An arginine on a loop of the target sat among five side chains of the starting antibody, two of them acidic. The target was a Roadblock/LAMTOR2 domain-containing protein from a Candidatus Lokiarchaeota archaeon, and the binder was an Fv. All the structures and binding effects described here were computed, and none was measured.

The target sequence: MDSIQIEKLSKELIKLETVLGIIGIVLVNRNGLTITSRVPRTINEKKMGALAATMFEAMETAIEELNEDIINITVEYDEYQLVVMGATNQVILVTLIEYNIDLGITLIEVEETLNIIQDLIRDDKNVD

The starting Fv: VH: QVQLLESGAVLARPGTSVKISCKASGFVSRWDYFHWVKQRPGQGLEWIGGNILGPDDTMYDPKFQGRVTITADTSTSTVFMELSSLRSEDTAVYYCARSKGRGPLYWGQGTLVTVSS VL: DIQMTQSPSSLSASVGDRVTITCKASQDIDGELSWYQQKPEKAPKSLIYYSDLLADGVPSRFSGSGSGTDYTLTISSLQPEDFATYYCLQYYSDPYTFGGGTKVEIK

Co-folded model of the target and the binder:
């Protein structure tokens, strides 16, 4: 993934960051390595990304016999919610969301961003 | 509409301290950034420092460090700025502003501090 | 500290004119730059964040561009309500620093 593509991905995360209820966003590969992120400076993006990739892999293994794809994984904490989504077979979108926010409305915005990210990554196979 | 309400104007003597407040209304995240910005009469804008509300992570411009203390009360969604050892050049309007991980987006109305000798 | 050199310091323009204001940073700020409009005795109003993203409720005649050290605010068709002072701010690193401001006056 080249630097121009990463800049485009970063811009989409910056736009998502403005949505009410979003605390932070991390885009990671399946090995848990950060591609790009927008998190408060007090949050460890590397740790959050690595955890999310581990959970996503474990859940894929756990439901393997169902022959279905994961739509998302949501973990609720006292103060926030963690939502993990597959963007591609190699890329995971991790979103940290306020606990006291209507998750349904916020997820619509996250899903729109996910679709844009998917298109940006798929366009990577076209040499430009 | 207006989401940040600052405390009222202050008239102070040189060498004293002033503490001004900025109360946020509406939804406030414990990860929101708050900023204090100074504007002297007829002059431009100058960033003083900021704070992340919940973790109480504070940042200062070195020019003000030692004289400025930024604190927060999460239970009231209020941020404070205390400026000590007041000088005549501290006469200014002090704005609070709010953002989420980016430069200030929402601004208070400003607090006029007048330092008279 | 990152210096922000904003130019011009003032300009005069007519309604309908295209207006361009620039900020130059003393180092690469990776697009972490915002633009503000301030009218006399009023608080600043946010226009643009992250160099080119329009803040909510801001008219589309305002646009931002730039990368690295060089950034531009453009007003495509100046309106009577647009005469004001404009500031850029870098928030790439502490301390955050404003440009010196640009006063836009209507001829």
């Amino acid at each position: 993934m080249d630097s121009i593509q990463i800049e485009k991905l970063s811009k989409e995360l910056i736009k998502l960051e403005t949505v009410l209820g979003i605390i932070g966003i991390v885009l990671v590969n399946r090995n848990g390595l950060t591609i790009t992120s927008r998190v408060p400076r007090t949050i460890n993006e590397k740790k959050m990304g690595a955890l999310a990739a581990t959970m996503f892999e474990a859940m894929e293994t756990a439901i393997e016999e169902l022959n279905e794809d994961i739509i998302n994984i949501t973990v609720e904490y006292d103060e926030y919610q963690l939502v993990v989504m597959g963007a591609t077979n190699q890329v995971i979108l991790v979103t940290l969301i306020e606990y006291n926010i209507d998750l349904g409305i916020t997820l619509i915005e996250v899903e729109e961003t996910l679709n844009i990210i998917q298109d940006l990554i798929r366009d990577d196979k076209n040499v430009d | 509409q207006v989401q940040l309400l600052e405390s009222g104007a202050v008239l102070a003597r040189p060498g004293t301290s002033v503490k001004i407040s900025c109360k946020a209304s509406g939804f406030v995240s414990r990860w929101d950034y708050f900023h204090w910005v100074k504007q002297r009469p007829g002059q431009g804008l100058e960033w003083i420092g900021g704070n992340i509300l919940g973790p109480d992570d504070t940042m200062y411009d070195p020019k003000f460090q030692g004289r400025v203390t930024i604190t927060a009360d999460t239970s009231t969604s209020t941020v404070f700025m205390e400026l000590s050892s007041l000088r005549s050049e501290d006469t200014a309007v002090y704005y609070c502003a709010r953002s989420k991980g980016r430069g200030p987006l929402y601004w208070g109305q400003g607090t006029l501090v007048t330092v008279s000798s | 500290d990152i210096q922000m050199t904003q130019s011009p310091s003032s300009l005069s323009a007519s309604v309908g004119d295209r207006v361009t204001i620039t900020c130059k940073a003393s180092q690469d700020i990776d697009g972490e730059l915002s633009w503000y409009q301030q009218k006399p005795e009023k608080a600043p109003k946010s226009l643009i964040y992250y160099s080119d993203l329009l803040a909510d409720g801001v008219p589309s005649r305002f646009s931002g561009s730039g990368s690295g050290t060089d950034y531009t605010l453009t007003i495509s068709s100046l309106q009577p309500e647009d005469f004001a002072t404009y500031y850029c701010l870098q928030y790439y690193s502490d301390p955050y620093t404003f440009g010196g401001g640009t006063k836009v006056e209507i001829k």

Numbering runs sequentially along each chain. Binder residues carry VH or VL, while target residues, like that arginine, R41, carry no prefix.

Round one paired VH S29R with VH G101E. The serine had hydrogen-bonded to E98, and the glycine had grazed E17. Predicted affinity fell sharply, and the variant could not be placed reliably. Arginine may have been too long for the serine's spot, or E17 may have repelled the glutamate.

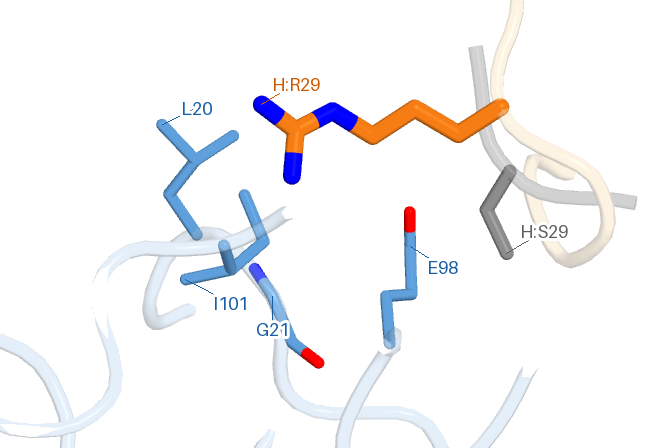
VH S29R is shown near L20, E98 and I101, with the old side chain gray, the new one orange and target residues blue. Throughout, dashed lines are the polar contacts of just the one model drawn; the text follows the consensus of the predictions, so the two can differ.

In round two, VH Y33M replaced a tyrosine hydrogen-bonded to the R41 backbone, and VL D52Q replaced an aspartate salt-bridged to K11. The pair scored far below the starting design. No dependable complex emerged, but methionine lacks the hydroxyl and glutamine the charge, so either loss could have mattered.

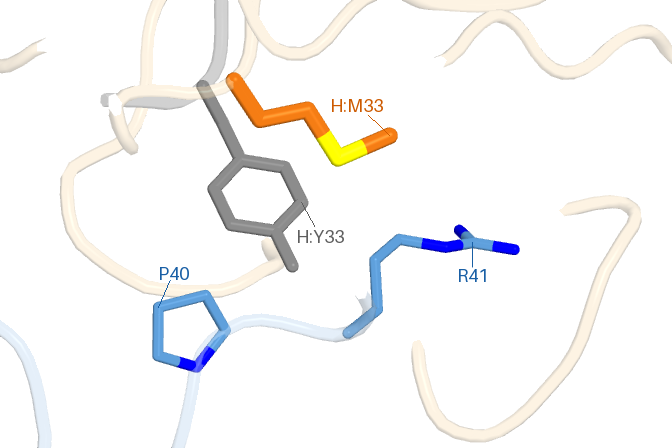
VH Y33M is shown beside P40 and R41.

Round three tried VL E32D, where the glutamate had brushed R38, and VL D94G, where the aspartate had formed a salt bridge with R41. This variant was predicted to bind worse. Neither new residue held a contact, and VH M59 also came away from R41, suggesting a looser hold on the arginine.

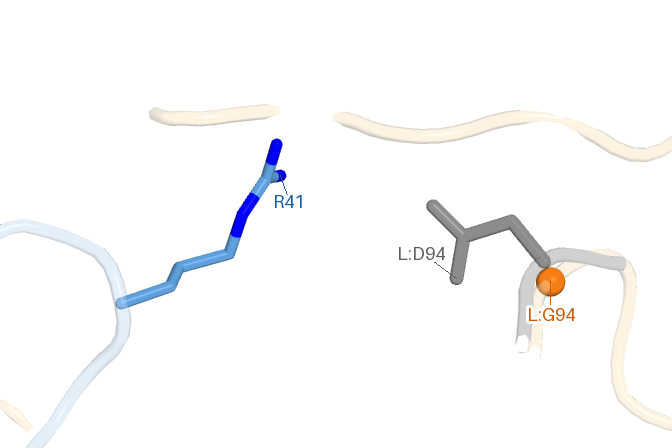
VL D94G is shown with R41.

Round four combined VH W31M, VH P55G, VL Y50T and VL D52L. The tryptophan had lain against I23, P40, I43 and Y80, and the proline against T42. The tyrosine had touched K11 and I14, with a backbone hydrogen bond to K11, the aspartate's salt-bridge partner. The result was far inferior by the score. With no trustworthy structure, lost packing on both chains was only a plausible cause.

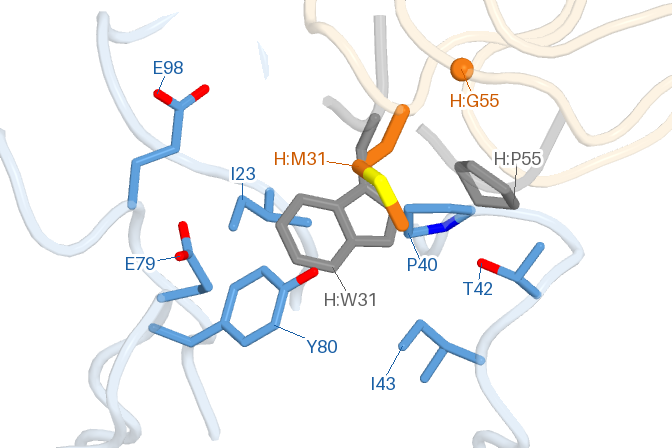
VH W31M and VH P55G are shown among I23, P40, T42, I43 and Y80.

Round five brought VH R30N, VH W31S, VL Y49Q and VL Y50F. These altered, respectively, a salt bridge to E79, the packing around I23, a ring on I14 and T18, and a ring on K11 and I14. Together they were predicted to impair binding severely. The binding mode became uncertain, perhaps because polar side chains could not cover the greasy surfaces that two of the rings had covered.

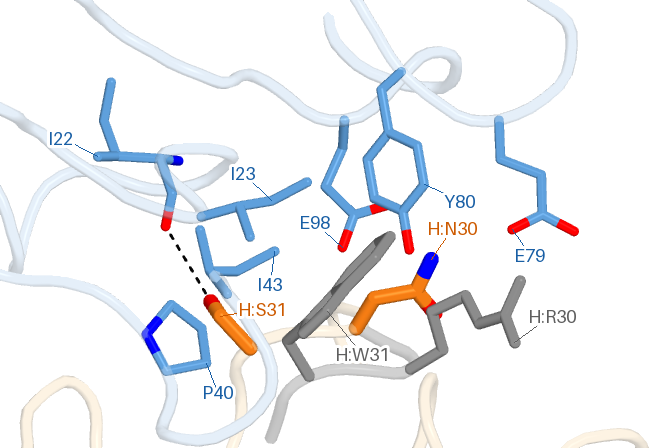
VH W31S and VH R30N are shown near I23, P40, I43 and E79.

Round six made VH W31Y, at the same hydrophobic patch, and VH P104S, at a position without steady contact. Predicted affinity was about unchanged, and the starting design remained the current lead. Tyrosine kept I23, P40 and I43 but not Y80, while VH R102 gained a backbone hydrogen bond to R38. A smaller aromatic ring apparently sufficed.

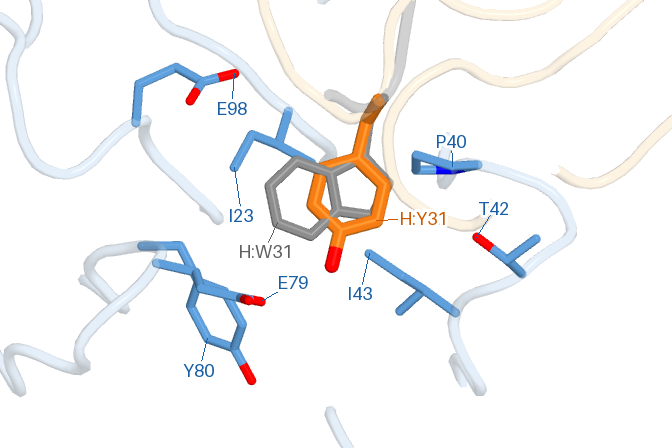
VH W31Y is shown against I23, P40, I43 and Y80.

Round seven introduced VL G31K and VL Y91D, where neither old residue had a lasting contact. Predicted affinity rose, and both changes entered the current lead. The lysine packed against E7 and formed a salt bridge with it, while the aspartate made no steady contact. In this design VL E32 also paired with R38, although VH R102 brought a like charge near that arginine. Better charge matching overall may have helped, but neither change was tested alone.

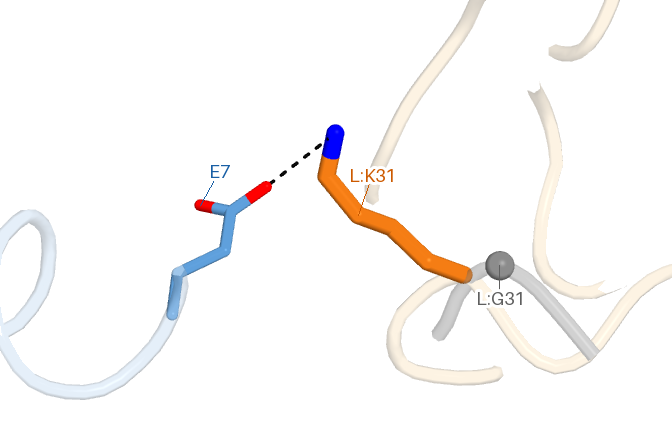
VL G31K is shown with E7.

Round eight combined VH R30N, VH Y33E, VH I52N and VH M59E. The arginine had paired with E79, the tyrosine had met P40 and the R41 backbone, and the other two had rested on R41. The variant scored below the current lead. VH N30 only skimmed E98, VH N52 held nothing, and the glutamates scarcely reached R41, though VL Y50 gained a hydrogen bond to E7. Extra negative charge near R41 seemed a poor substitute for close packing.

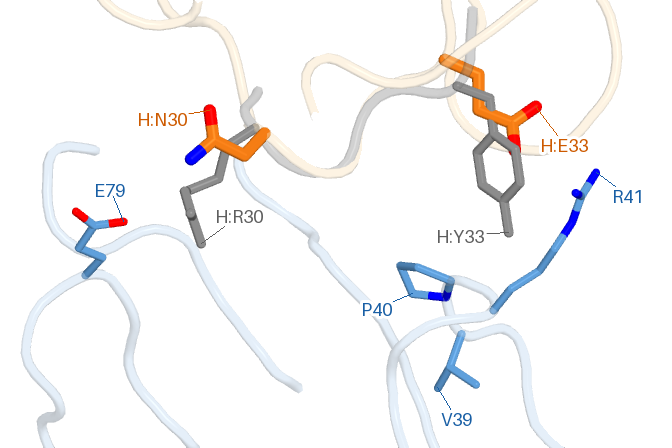
VH Y33E and VH R30N are shown with P40, R41 and E79.

In round nine came VH P55L, VH M59G, VL Y49L and VL D94E. The proline had touched T42, the tyrosine I14 and T18, and the methionine and aspartate R41. Predicted affinity fell. The T42 contact and the R41 salt bridge survived, but the glycine hardly met R41 and VL L49 hardly met I14. VH Y33 lost its hydrogen bond, and VL D52 came near the like-charged E7. These costs presumably outweighed new packing by VH K100 on E17 and VL Y50 on S10.

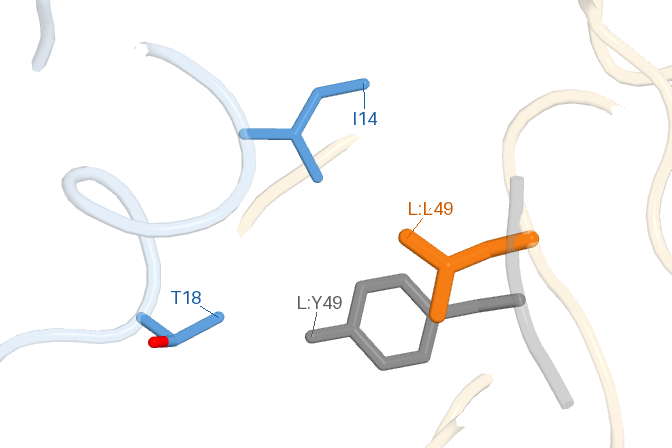
VL Y49L is shown beside I14 and T18.

Round ten applied VL E32G to the salt-bridge partner of R38 and VL Y49N to the ring on I14 and T18. The design was inferior by the score. Glycine lost the bridge, and asparagine only grazed I14. VL L53 left K15, VH Y33 lost its hydrogen bond, and VL D52 again approached E7, so VL probably sat less snugly against the target's helix.

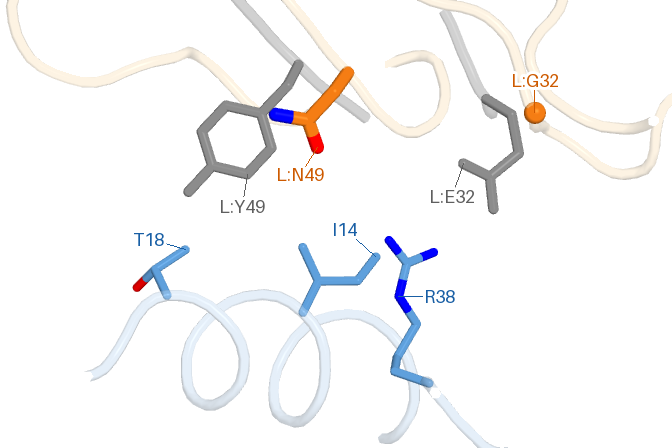
VL Y49N and VL E32G are shown with I14, T18 and R38.

Round eleven joined VL Y50K, at the ring on K11 and I14, to VL D94T, at a salt bridge to R41. The variant was predicted to bind much worse and had no reliable placement. A lysine facing K11 could have been repelled, and threonine offered R41 no countercharge.

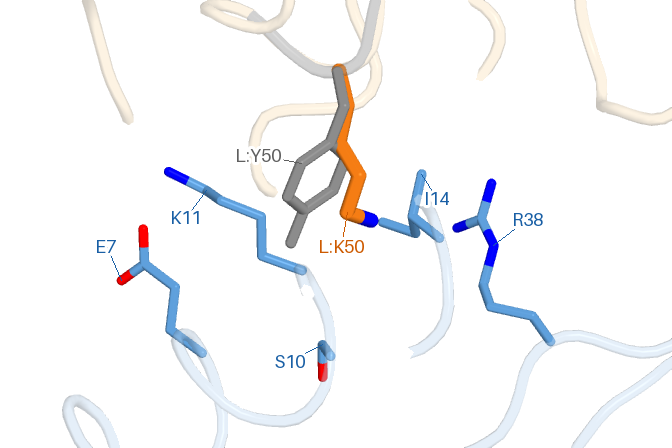
VL Y50K, laid onto the earlier design's pose, is shown near E7, K11, I14 and R38.

Round twelve tested VH Y33Q, where tyrosine had engaged P40 and the R41 backbone, and VL E32Q, where glutamate had paired with R38. These changes were predicted to impair binding. VH Q33 made no stable contact, and VL Q32 merely brushed R38. Glutamine seemingly supplied neither the ring's reach nor the acid's charge.

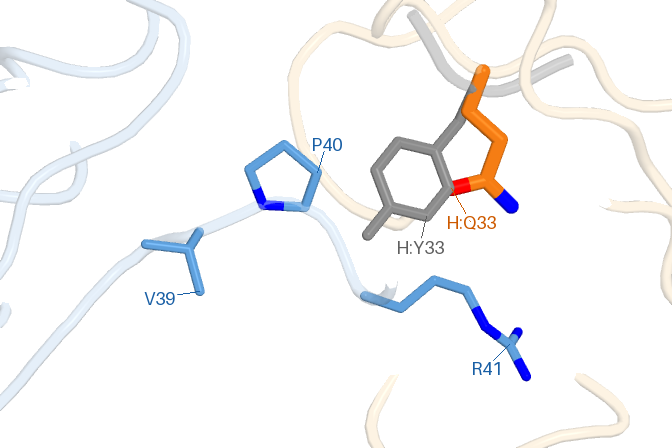
VH Y33Q is shown beside V39, P40 and R41.

Round thirteen comprised VH P55R, VH T58L, VH K100Y and VL Y49T. The proline had rested on T42, the threonine had no regular partner, the lysine had hydrogen-bonded to the I22 backbone, and the tyrosine had covered I14 and T18. The variant scored far below the current lead. No credible structure was available to explain why, though losing the lysine's bond or the tyrosine's packing could have contributed.

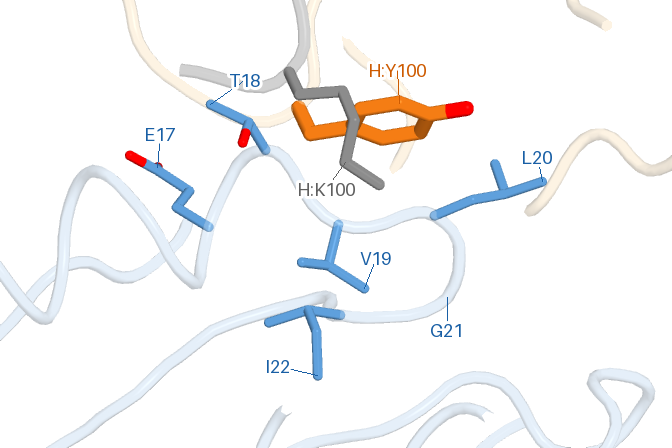
VH K100Y is shown along the target stretch from E17 to I22.

Round fourteen made VH F27L, VH W31R, VH Y33H and VH D57S. The phenylalanine had packed against L20, E98 and I101, the tryptophan against the I23 patch, and the tyrosine had engaged P40 and R41. The aspartate had paired with R41 and touched T42. Predicted affinity fell steeply, leaving no well-defined complex. A charge on the hydrophobic patch was one of several possible causes.

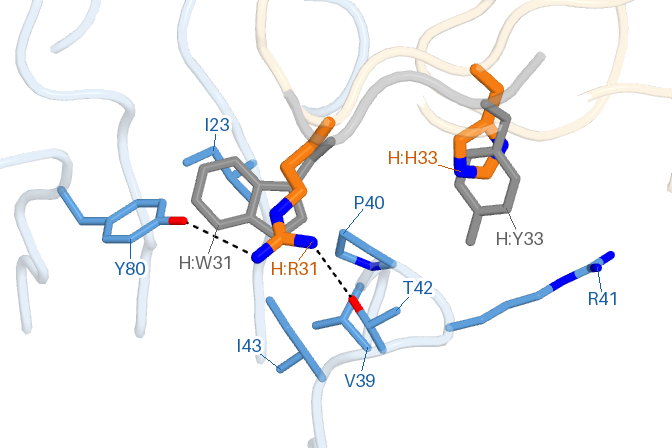
VH W31R and VH Y33H are shown among I23, P40, R41 and I43.

Round fifteen combined VH W31F, VH I52L, VH P104H and VL A55F. The tryptophan had covered the I23 patch and the isoleucine had leaned on R41, while the other two lacked steady contacts. The set was predicted to improve binding, and all four joined the current lead. VH F31 kept I23, P40 and I43, VH L52 shifted to T42, VH H104 reached T18, and VH Y33 added packing on R41. VL F55 had no steady target partner. The added packing may explain the gain, though no single change could be credited.

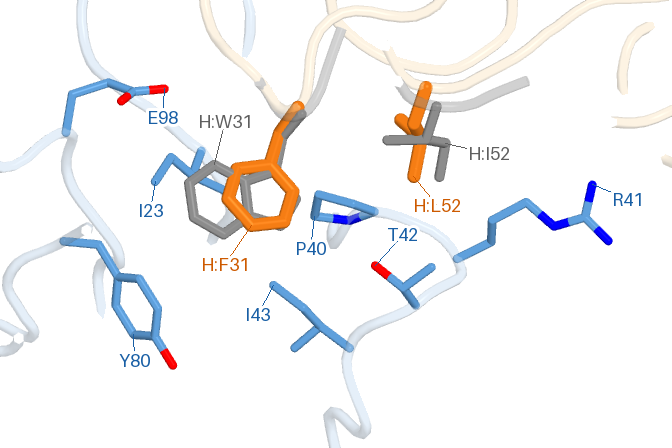
VH W31F and VH I52L are shown with I23, P40, R41, T42 and I43.

Round sixteen tried VH F31Y, at the ring on I23, P40 and I43, with VL K31G, at the lysine paired with E7. It scored about level with the current lead, which was kept. Tyrosine held the same contacts, glycine lost E7, and VH P55 regained T42. The E7 salt bridge thus looked dispensable, unless other gains masked its loss.

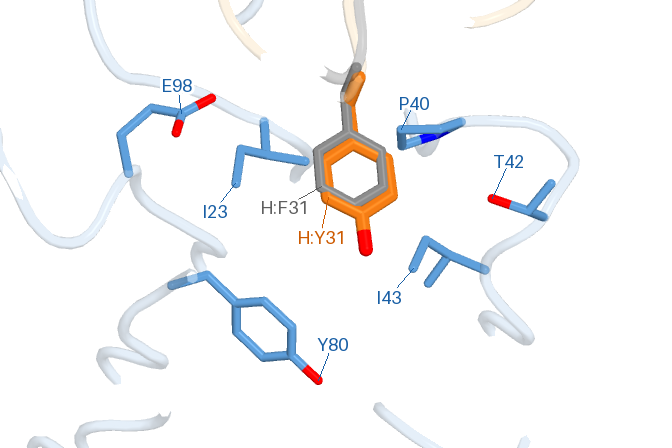
VH F31Y is shown against I23, P40 and I43.

The best design overall came from round fifteen: VH: QVQLLESGAVLARPGTSVKISCKASGFVSRFDYFHWVKQRPGQGLEWIGGNLLGPDDTMYDPKFQGRVTITADTSTSTVFMELSSLRSEDTAVYYCARSKGRGHLYWGQGTLVTVSS VL: DIQMTQSPSSLSASVGDRVTITCKASQDIDKELSWYQQKPEKAPKSLIYYSDLLFDGVPSRFSGSGSGTDYTLTISSLQPEDFATYYCLQDYSDPYTFGGGTKVEIK

It carried VH W31F, VH I52L, VH P104H, VL G31K, VL A55F and VL Y91D. It was predicted to bind far better than the start, with moderate confidence in its modelled interface.

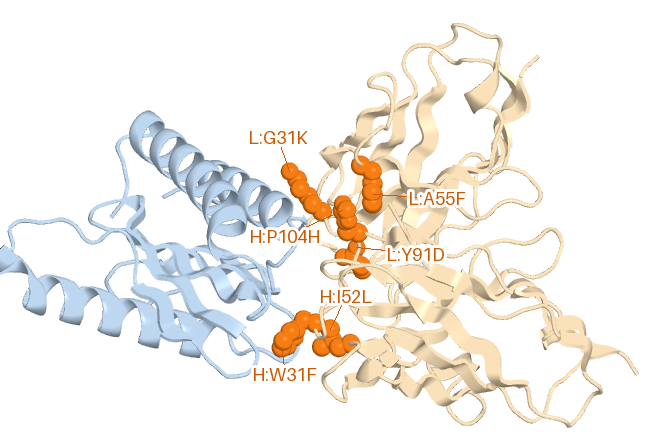
The whole final complex is shown with the target pale blue, the binder pale orange and side chains that differ from the start as orange spheres.

The predictions favored aromatic rings in two areas: phenylalanine, tyrosine or tryptophan at VH 31 against I23, P40 and I43, and tyrosines at VL 49 and VL 50 along the helix at I14. Around R41, they favored both packing and charge, with VH Y33 bonded to its backbone, VH M59 alongside, and VH D57 and VL D94 as salt-bridge partners. The preferred design also had VH F27 on L20 and I101, VH L52 on T42, VH H104 on T18, and hydrogen bonds from VH S29 and VH K100. Opposite charges paired VH R30 with E79, VL E32 with R38 and VL D52 with K11, whereas VL K31 appeared optional.

Because every change came with others, the warnings remained tentative. The predictions weighed against replacing the interface rings with non-aromatic side chains, neutralizing the acids facing K11, R38 and R41, and trading the packing around R41 for charge alone.